Interviewer: The target is a lipoprotein, with this sequence: MRWSFFGLVGLMSLSAAAPMASAAEDYAVLIISRERLEVPTNCEIGLYIQDQLAGRLFQEQSTSFNLPAGNVSLRLKLLPGQSPGCLPGLLAPPAQNITLKVGDVRKLRIAQGPEGMYLKPAALEY

The starting antibody Fv is: VH: QVQLVQSGAEVKKPGSSVKVSCKASGGTFSNKIIHWVRQAPGQGLEWMGEILPRSGRTDYNQRFKGRVTITADESTSTAYMELSSLRSEDTAVYYCARNEGPETDLAFDIWGQGTLVTVSS VL: DIVMTQTPLSLSVTPGQPASISCRSSQSVLFSNIVNLLHWYLQKPGQSPQLLIYEASNRFSGVPDRFSGSGSGTDFTLKISRVEAEDVGVYYCMQSLEKPYTFGQGTKLEIK

This is the structural model for those sequences.
Amino acid sequence: MRWSFFGLVGLMSLSAAAPMASAAEDYAVLIISRERLEVPTNCEIGLYIQDQLAGRLFQEQSTSFNLPAGNVSLRLKLLPGQSPGCLPGLLAPPAQNITLKVGDVRKLRIAQGPEGMYLKPAALEY
Amino acid sequence: QVQLVQSGAEVKKPGSSVKVSCKASGGTFSNKIIHWVRQAPGQGLEWMGEILPRSGRTDYNQRFKGRVTITADESTSTAYMELSSLRSEDTAVYYCARNEGPETDLAFDIWGQGTLVTVSS
Amino acid sequence: DIVMTQTPLSLSVTPGQPASISCRSSQSVLFSNIVNLLHWYLQKPGQSPQLLIYEASNRFSGVPDRFSGSGSGTDFTLKISRVEAEDVGVYYCMQSLEKPYTFGQGTKLEIK
Repeated sequence: MRWSFFGLVGLMSLSAAAPMASAAEDYAVLIISRERLEVPTNCEIGLYIQDQLAGRLFQEQSTSFNLPAGNVSLRLKLLPGQSPGCLPGLLAPPAQNITLKVGDVRKLRIAQGPEGMYLKPAALEY
Repeated sequence: QVQLVQSGAEVKKPGSSVKVSCKASGGTFSNKIIHWVRQAPGQGLEWMGEILPRSGRTDYNQRFKGRVTITADESTSTAYMELSSLRSEDTAVYYCARNEGPETDLAFDIWGQGTLVTVSS
Repeated sequence: DIVMTQTPLSLSVTPGQPASISCRSSQSVLFSNIVNLLHWYLQKPGQSPQLLIYEASNRFSGVPDRFSGSGSGTDFTLKISRVEAEDVGVYYCMQSLEKPYTFGQGTKLEIK
């Protein structure tokens, strides 16, 4: 699971040596955030990268991933939990595809639209 | 609600520099991108660049190619835009702007009052 | 750079009549087939710009419902269903999909 491994390493690399990590690696940094009450459910939101669960987000959480350059498929799903309504829906929201280039630092924010949850571009905060 | 209050109008000679300030009051400062936008008399709006105060990270419009420097001071909640090697065509109103809520993150829903910079010999 | 082109550049409207302003981008400002990073501002005489519409179609807080935005990709429209005297000013579209962020040239709205 190459990009999942990069995701874990990327969190440490971004924290410890962000400028050198960006310059030295053949990858992009993807930051996903869940802002307070934009999607006002108590459920965890699962982030799937290349169809594999890569992260879980509660309210006000963000996480980052080091990913290979190229096309990346992203999908959001509510994850099972203790709260009522934390069951997978009949249909998950469609996957979103983005293209990453080496050295990109991209931030996406989880938002709620008429057809379900989605990711939209957001300003970097560091 | 956050307000952006800018420094007063300035008259400058060609070749000199100007530094415009933008103070944020009534809210957070360090984690919000501050943008600079200018407007020549009778003309449209032109994005100059941005800063994230917490990190000092900047991005500039290449049209200003090394003449613009944007800085921030977290202790005073103030951003600065410095434009060097001034020319007469730099005569403009200079605005700072930012967003307040997450829905408008990449739009500008809060603007300073503007600072007129006049470059004349 | 993404070039934003507004038409018309000037518009005279009788109070109570509708107005329509077009904004075209040189390349798509639609992110991931879902969100258009296209925004509309009004600059009233002697004032700073103020946000009207964000992400093509969402009215900003406090903006009257006579203002509406539509369009996707490269072609966008701002409509005012019944122009009032307070709507006088210059309207700008802006894209924020990629830097540098760019504005249209502006559309000046006047009352006949």

Designer: All structures and binding changes here come from computational prediction, with nothing measured in the lab.

Interviewer: Numbering each chain sequentially, with H: for heavy, L: for light and no prefix for the target, what does H:P102V + L:I34G do?

Designer: It is predicted to diminish binding, so the starting design remains the incumbent. Originally, H:Pro102 in CDR-H3 rests against Arg109 and hydrogen-bonds to it through its own backbone, while L:Ile34 in CDR-L1 touches Gln96 and Tyr118. Glycine would give up that packing, but the mutant cannot be placed reliably.

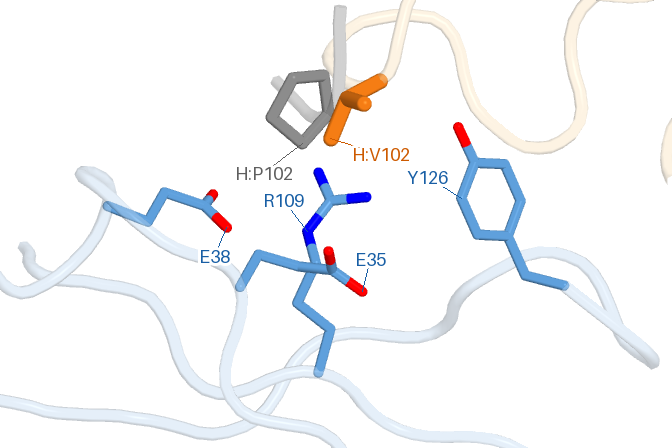
H:P102V near Glu35, Glu38, Arg109 and Tyr126, with the old side chain gray, the new one orange and target residues blue. In every panel, a dashed line is a polar contact in that particular model; the description keeps to bonds found in a majority of the models.

Interviewer: What about H:E103K + L:S32T?

Designer: This pair is predicted to boost binding and becomes the incumbent. In CDR-H3, H:Lys103 preserves the backbone hydrogen bond to Lys120. In CDR-L1, L:Thr32 still hydrogen-bonds to Gln96 and now packs against it, plausibly through its extra methyl group. Some CDR-H3 contacts with Arg109 and Ala123 disappear, and neither replacement can be credited alone.

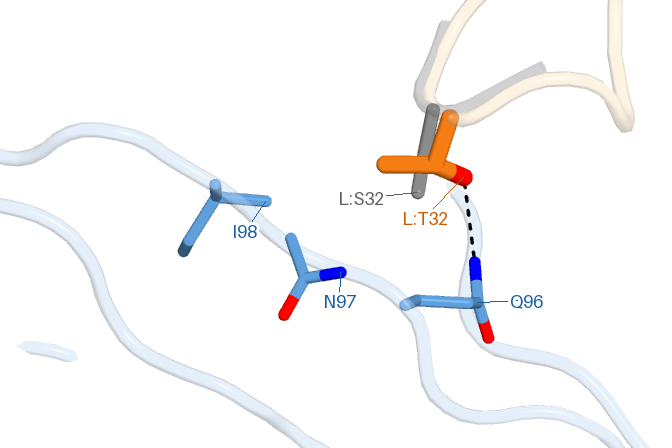
L:S32T beside Gln96, Asn97 and Ile98.

Interviewer: And H:D105L + L:F31I?

Designer: They are predicted to diminish binding sharply, so both are dropped. The incumbent's H:Asp105 in CDR-H3 forms a salt bridge with Arg109, and L:Phe31 in CDR-L1 lies against Ile98, Leu108, Lys120 and Pro121. Losing the charge or the aromatic ring could matter, though no dependable arrangement emerges to inspect.

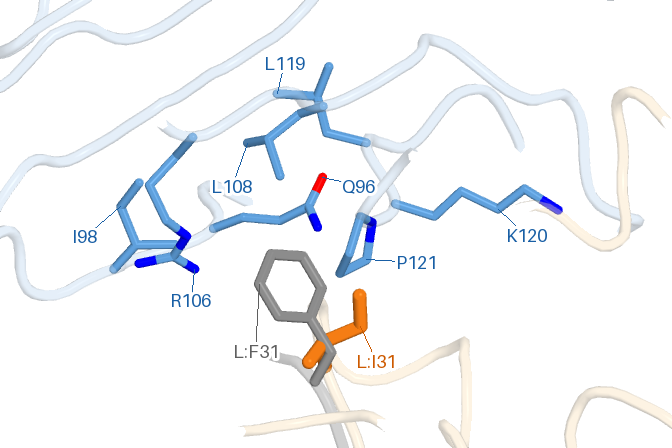
L:F31I overlaid on the earlier design's pose, near Ile98, Leu108, Lys120 and Pro121.

Interviewer: How does H:L106Y + L:F31W fare?

Designer: Predicted binding is again greatly diminished, and the incumbent stays. H:Leu106 in CDR-H3 fits against Pro121, Ala122 and Ala123, and L:Phe31 also meets Pro121. Larger rings may crowd this region, but the mutant's placement is too uncertain to say.

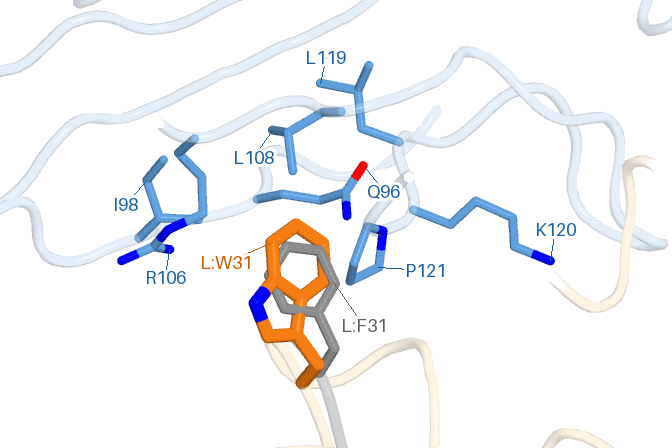
L:F31W among Ile98, Leu108, Lys120 and Pro121.

Interviewer: What happens with H:L52V + L:V35F?

Designer: The mutant is predicted to diminish binding and is set aside. In CDR-H2, H:Val52 keeps Glu125 and Tyr126 but loses Leu124. In CDR-L1, L:Phe35 reaches beyond Lys120 to Tyr118 and Pro121. Despite gains elsewhere, neighbouring L:Phe31, L:Thr32 and L:Ile34 all lose some packing, suggesting that the ring disturbs its loop.

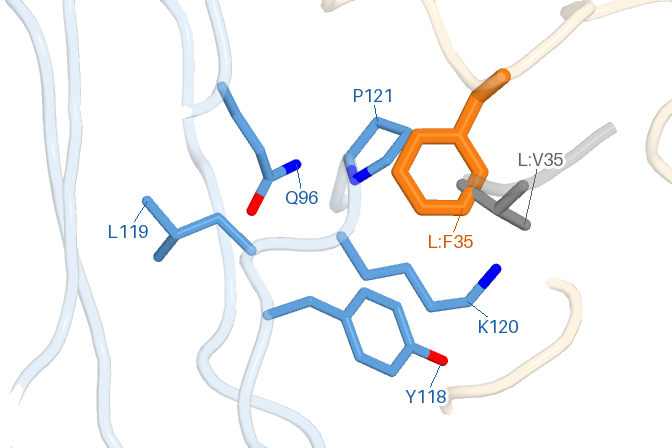
L:V35F alongside Tyr118, Lys120 and Pro121.

Interviewer: And H:P102K alone?

Designer: It is predicted to boost binding and is carried forward. The backbone hydrogen bond to Arg109 persists, and H:Asp105 gains a salt bridge with Lys120. The lysine adds no contact itself, so the benefit may be indirect, through the loop's positioning.

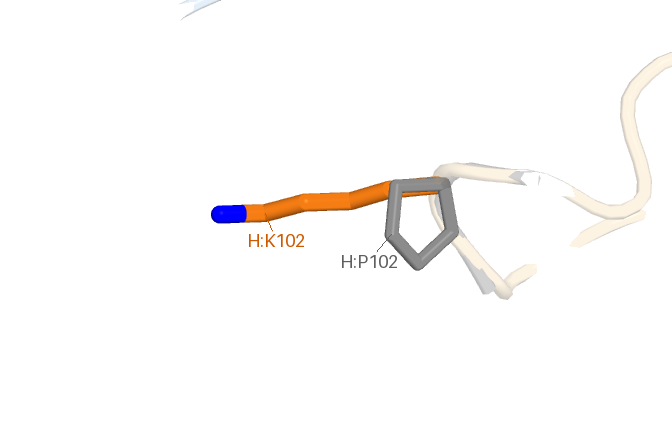
H:P102K, with no target residue near enough to be drawn.

Interviewer: What does H:D105I + H:L106F give?

Designer: Binding is predicted to diminish steeply, leaving the incumbent in place. Isoleucine cannot reproduce the aspartate's salt bridges to Arg109 and Lys120, and phenylalanine may be too bulky where leucine meets Pro121 and Ala123. Without a trustworthy modelled complex, both explanations are tentative.

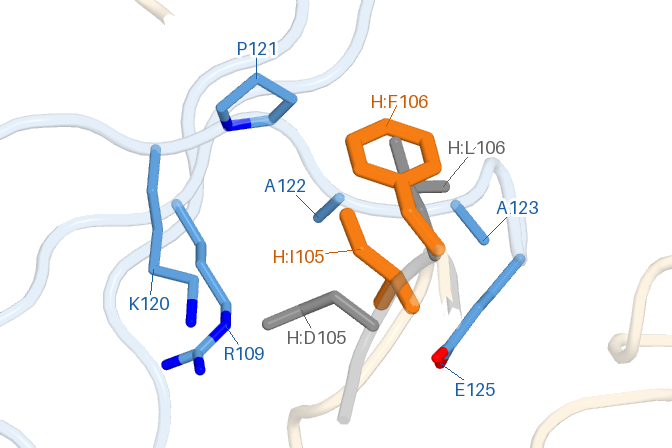
H:D105I + H:L106F overlaid on the earlier design's pose, near Arg109, Lys120, Pro121 and Ala123.

Interviewer: How about H:K102L + H:K103E?

Designer: That is predicted to diminish binding, so both lysines stay. H:Leu102 packs against Glu35 and Arg109, while H:Glu103 only grazes Arg109 and Lys120. Both positions lose their backbone hydrogen bonds, which may outweigh the new packing.

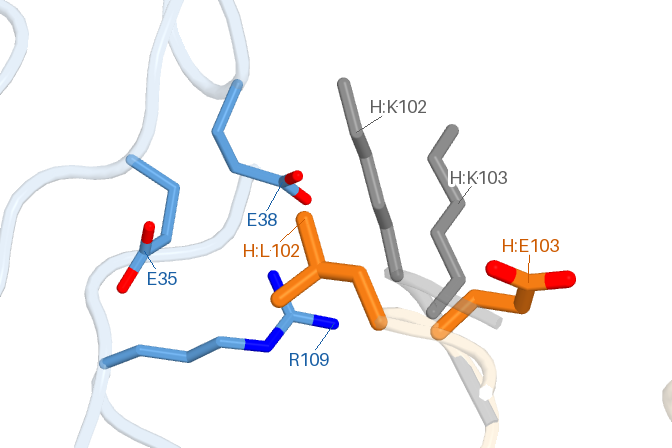
H:K102L + H:K103E near Glu35, Glu38 and Arg109.

Interviewer: What does H:L106Y do by itself?

Designer: It is predicted to diminish binding severely and is discarded. Tyrosine keeps Ala123 but loses Pro121, while adjacent H:Asp105 loses its Lys120 salt bridge and its packing against Arg109. The larger, more polar side chain apparently unsettles its neighbour. This could also account for the earlier result with L:F31W, leaving tryptophan's own effect unknown.

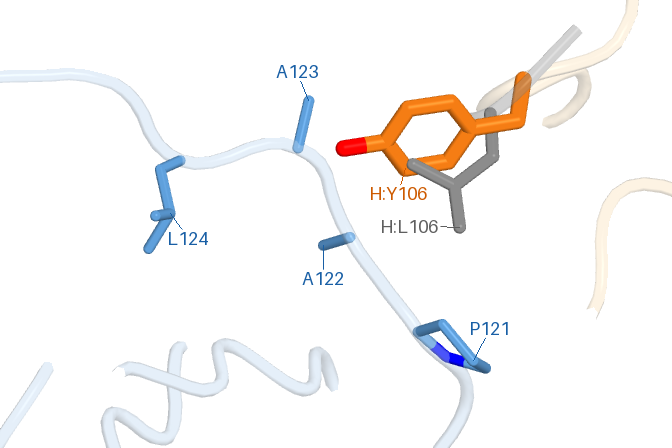
H:L106Y beside Pro121, Ala122, Ala123 and Leu124.

Interviewer: And H:D105V + L:I34M?

Designer: Together they diminish predicted binding, and the incumbent holds. H:Val105 still touches Arg109 and Ala122 but cannot form the salt bridges. L:Met34 retains Gln96 and Tyr118, making the missing charge the likelier cause, though it is not isolated.

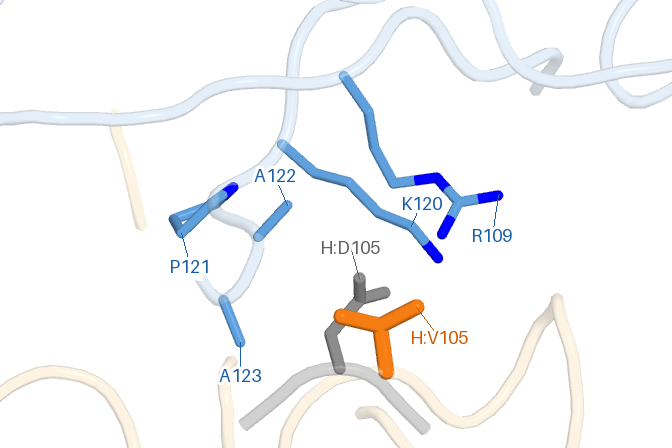
H:D105V near Arg109, Lys120 and Ala122.

Interviewer: What comes of H:L52V + L:E55D?

Designer: This mutant is predicted to boost binding and takes over as incumbent. H:Val52 trades Leu124 for Tyr126 while keeping Glu125, and the shorter L:Asp55 in CDR-L2 preserves the salt bridge to Lys120. CDR-H1 gains packing along Ala123 to Glu125, perhaps offsetting the lost hydrogen bond from H:Lys102 to Arg109. The same valine appeared in a losing pair, so its partner seems to matter.

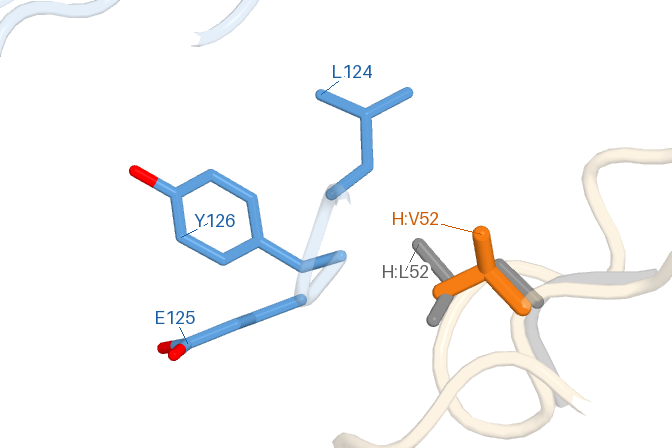
H:L52V alongside Leu124, Glu125 and Tyr126.

Interviewer: How does H:I33S + L:V35T compare?

Designer: The pair is predicted to boost binding, and both replacements are kept. In CDR-H1, H:Ser33 exchanges isoleucine's packing against Ala123 and Leu124 for a hydrogen bond between its backbone and that of Leu124. H:Lys32 and H:Asn99 gain contact with Ala123, so the smaller residue may allow a closer approach. L:Thr35 only brushes Tyr118, where valine packed, and its share of the outcome is unclear.

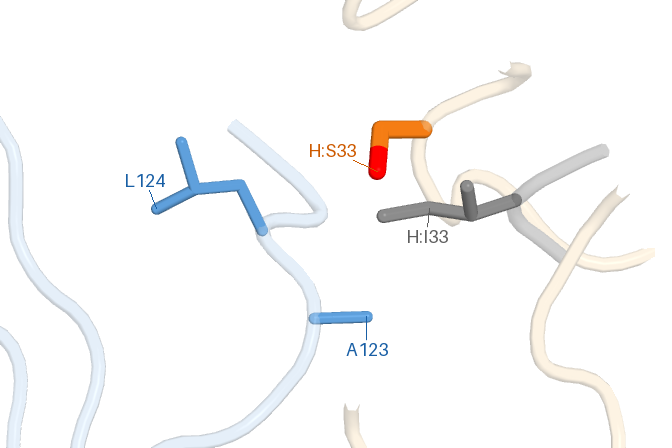
H:I33S beside Ala123 and Leu124.

Interviewer: What about H:N99W + L:I34Y?

Designer: They are predicted to diminish binding greatly, so neither is adopted. H:Trp99 in CDR-H3 still meets Ala123, and L:Tyr34 still meets Gln96 and Tyr118. However, H:Asp105 loses its Lys120 salt bridge and its packing against both basic residues, suggesting that added bulk displaces it.

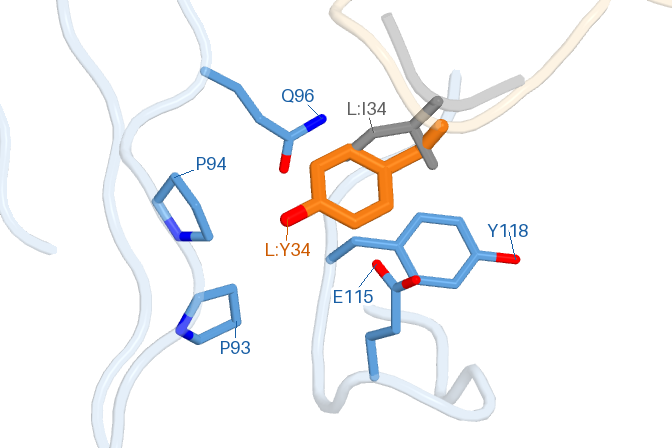
L:I34Y near Pro93, Pro94, Gln96 and Tyr118.

Interviewer: And H:V52L + L:T32S?

Designer: These reversions are predicted to diminish binding, and the incumbent stands. H:Leu52 loses Glu125, while L:Ser32 keeps its hydrogen bond to Gln96 without the packing. The backbone hydrogen bonds from H:Ser33 and H:Lys102 also vanish. Valine and threonine seem to fit better here, though their contributions cannot be separated.

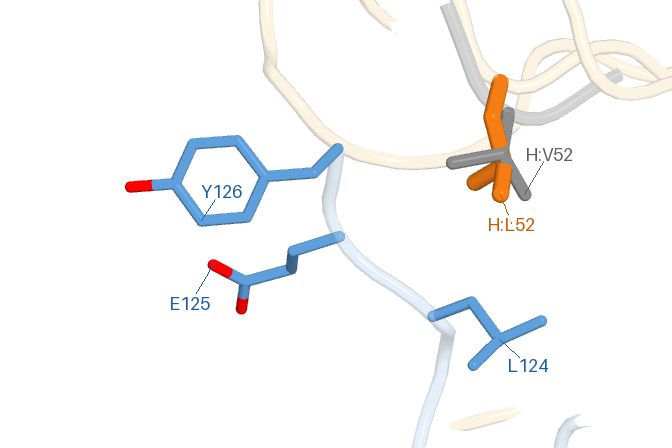
H:V52L next to Leu124, Glu125 and Tyr126.

Interviewer: Which design is best overall?

Designer: The incumbent, carrying H:I33S + H:L52V + H:P102K + H:E103K + L:S32T + L:V35T + L:E55D. This combination is predicted to boost binding greatly over the start, with a confidently modelled interface. Its sequence is: VH: QVQLVQSGAEVKKPGSSVKVSCKASGGTFSNKSIHWVRQAPGQGLEWMGEIVPRSGRTDYNQRFKGRVTITADESTSTAYMELSSLRSEDTAVYYCARNEGKKTDLAFDIWGQGTLVTVSS VL: DIVMTQTPLSLSVTPGQPASISCRSSQSVLFTNITNLLHWYLQKPGQSPQLLIYDASNRFSGVPDRFSGSGSGTDFTLKISRVEAEDVGVYYCMQSLEKPYTFGQGTKLEIK

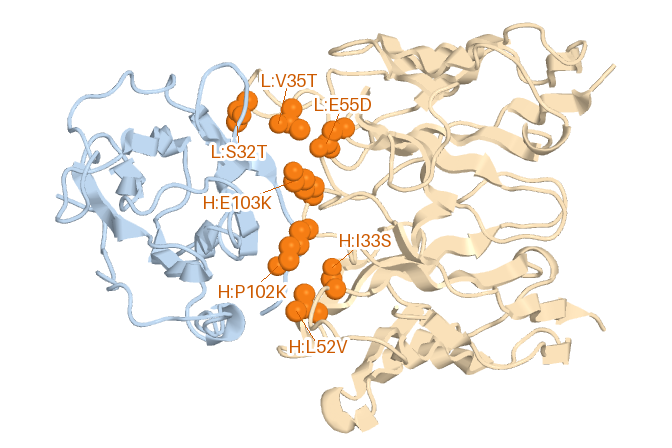
The whole final complex, with the target pale blue, the binder pale orange and side chains that differ from the start as orange spheres.

Interviewer: What does this target want from a binder?

Designer: The predictions favor acidic side chains facing its basic residues: H:Asp105 bridging Arg109 and Lys120, and L:Asp55 also engaging Lys120. Around them, they favor closely fitted hydrophobic groups, with H:Leu106 along Pro121 to Ala123, L:Phe31 against Ile98, Leu108 and Pro121, and L:Ile34 against Tyr118.

Compact H:Ser33 and H:Val52 appear to suit the stretch from Leu124 to Tyr126, as L:Thr32 suits Gln96, although each arrived in a pair. Lysines are favored at H:102 and H:103, where the hydrogen bonds seen come from the backbone.

The predictions argue most directly against tyrosine at H:106. Paired replacements also caution against removing the charge at H:105 or adding large rings at H:99, L:34 or L:35, where a side chain can keep its own contacts while others are lost.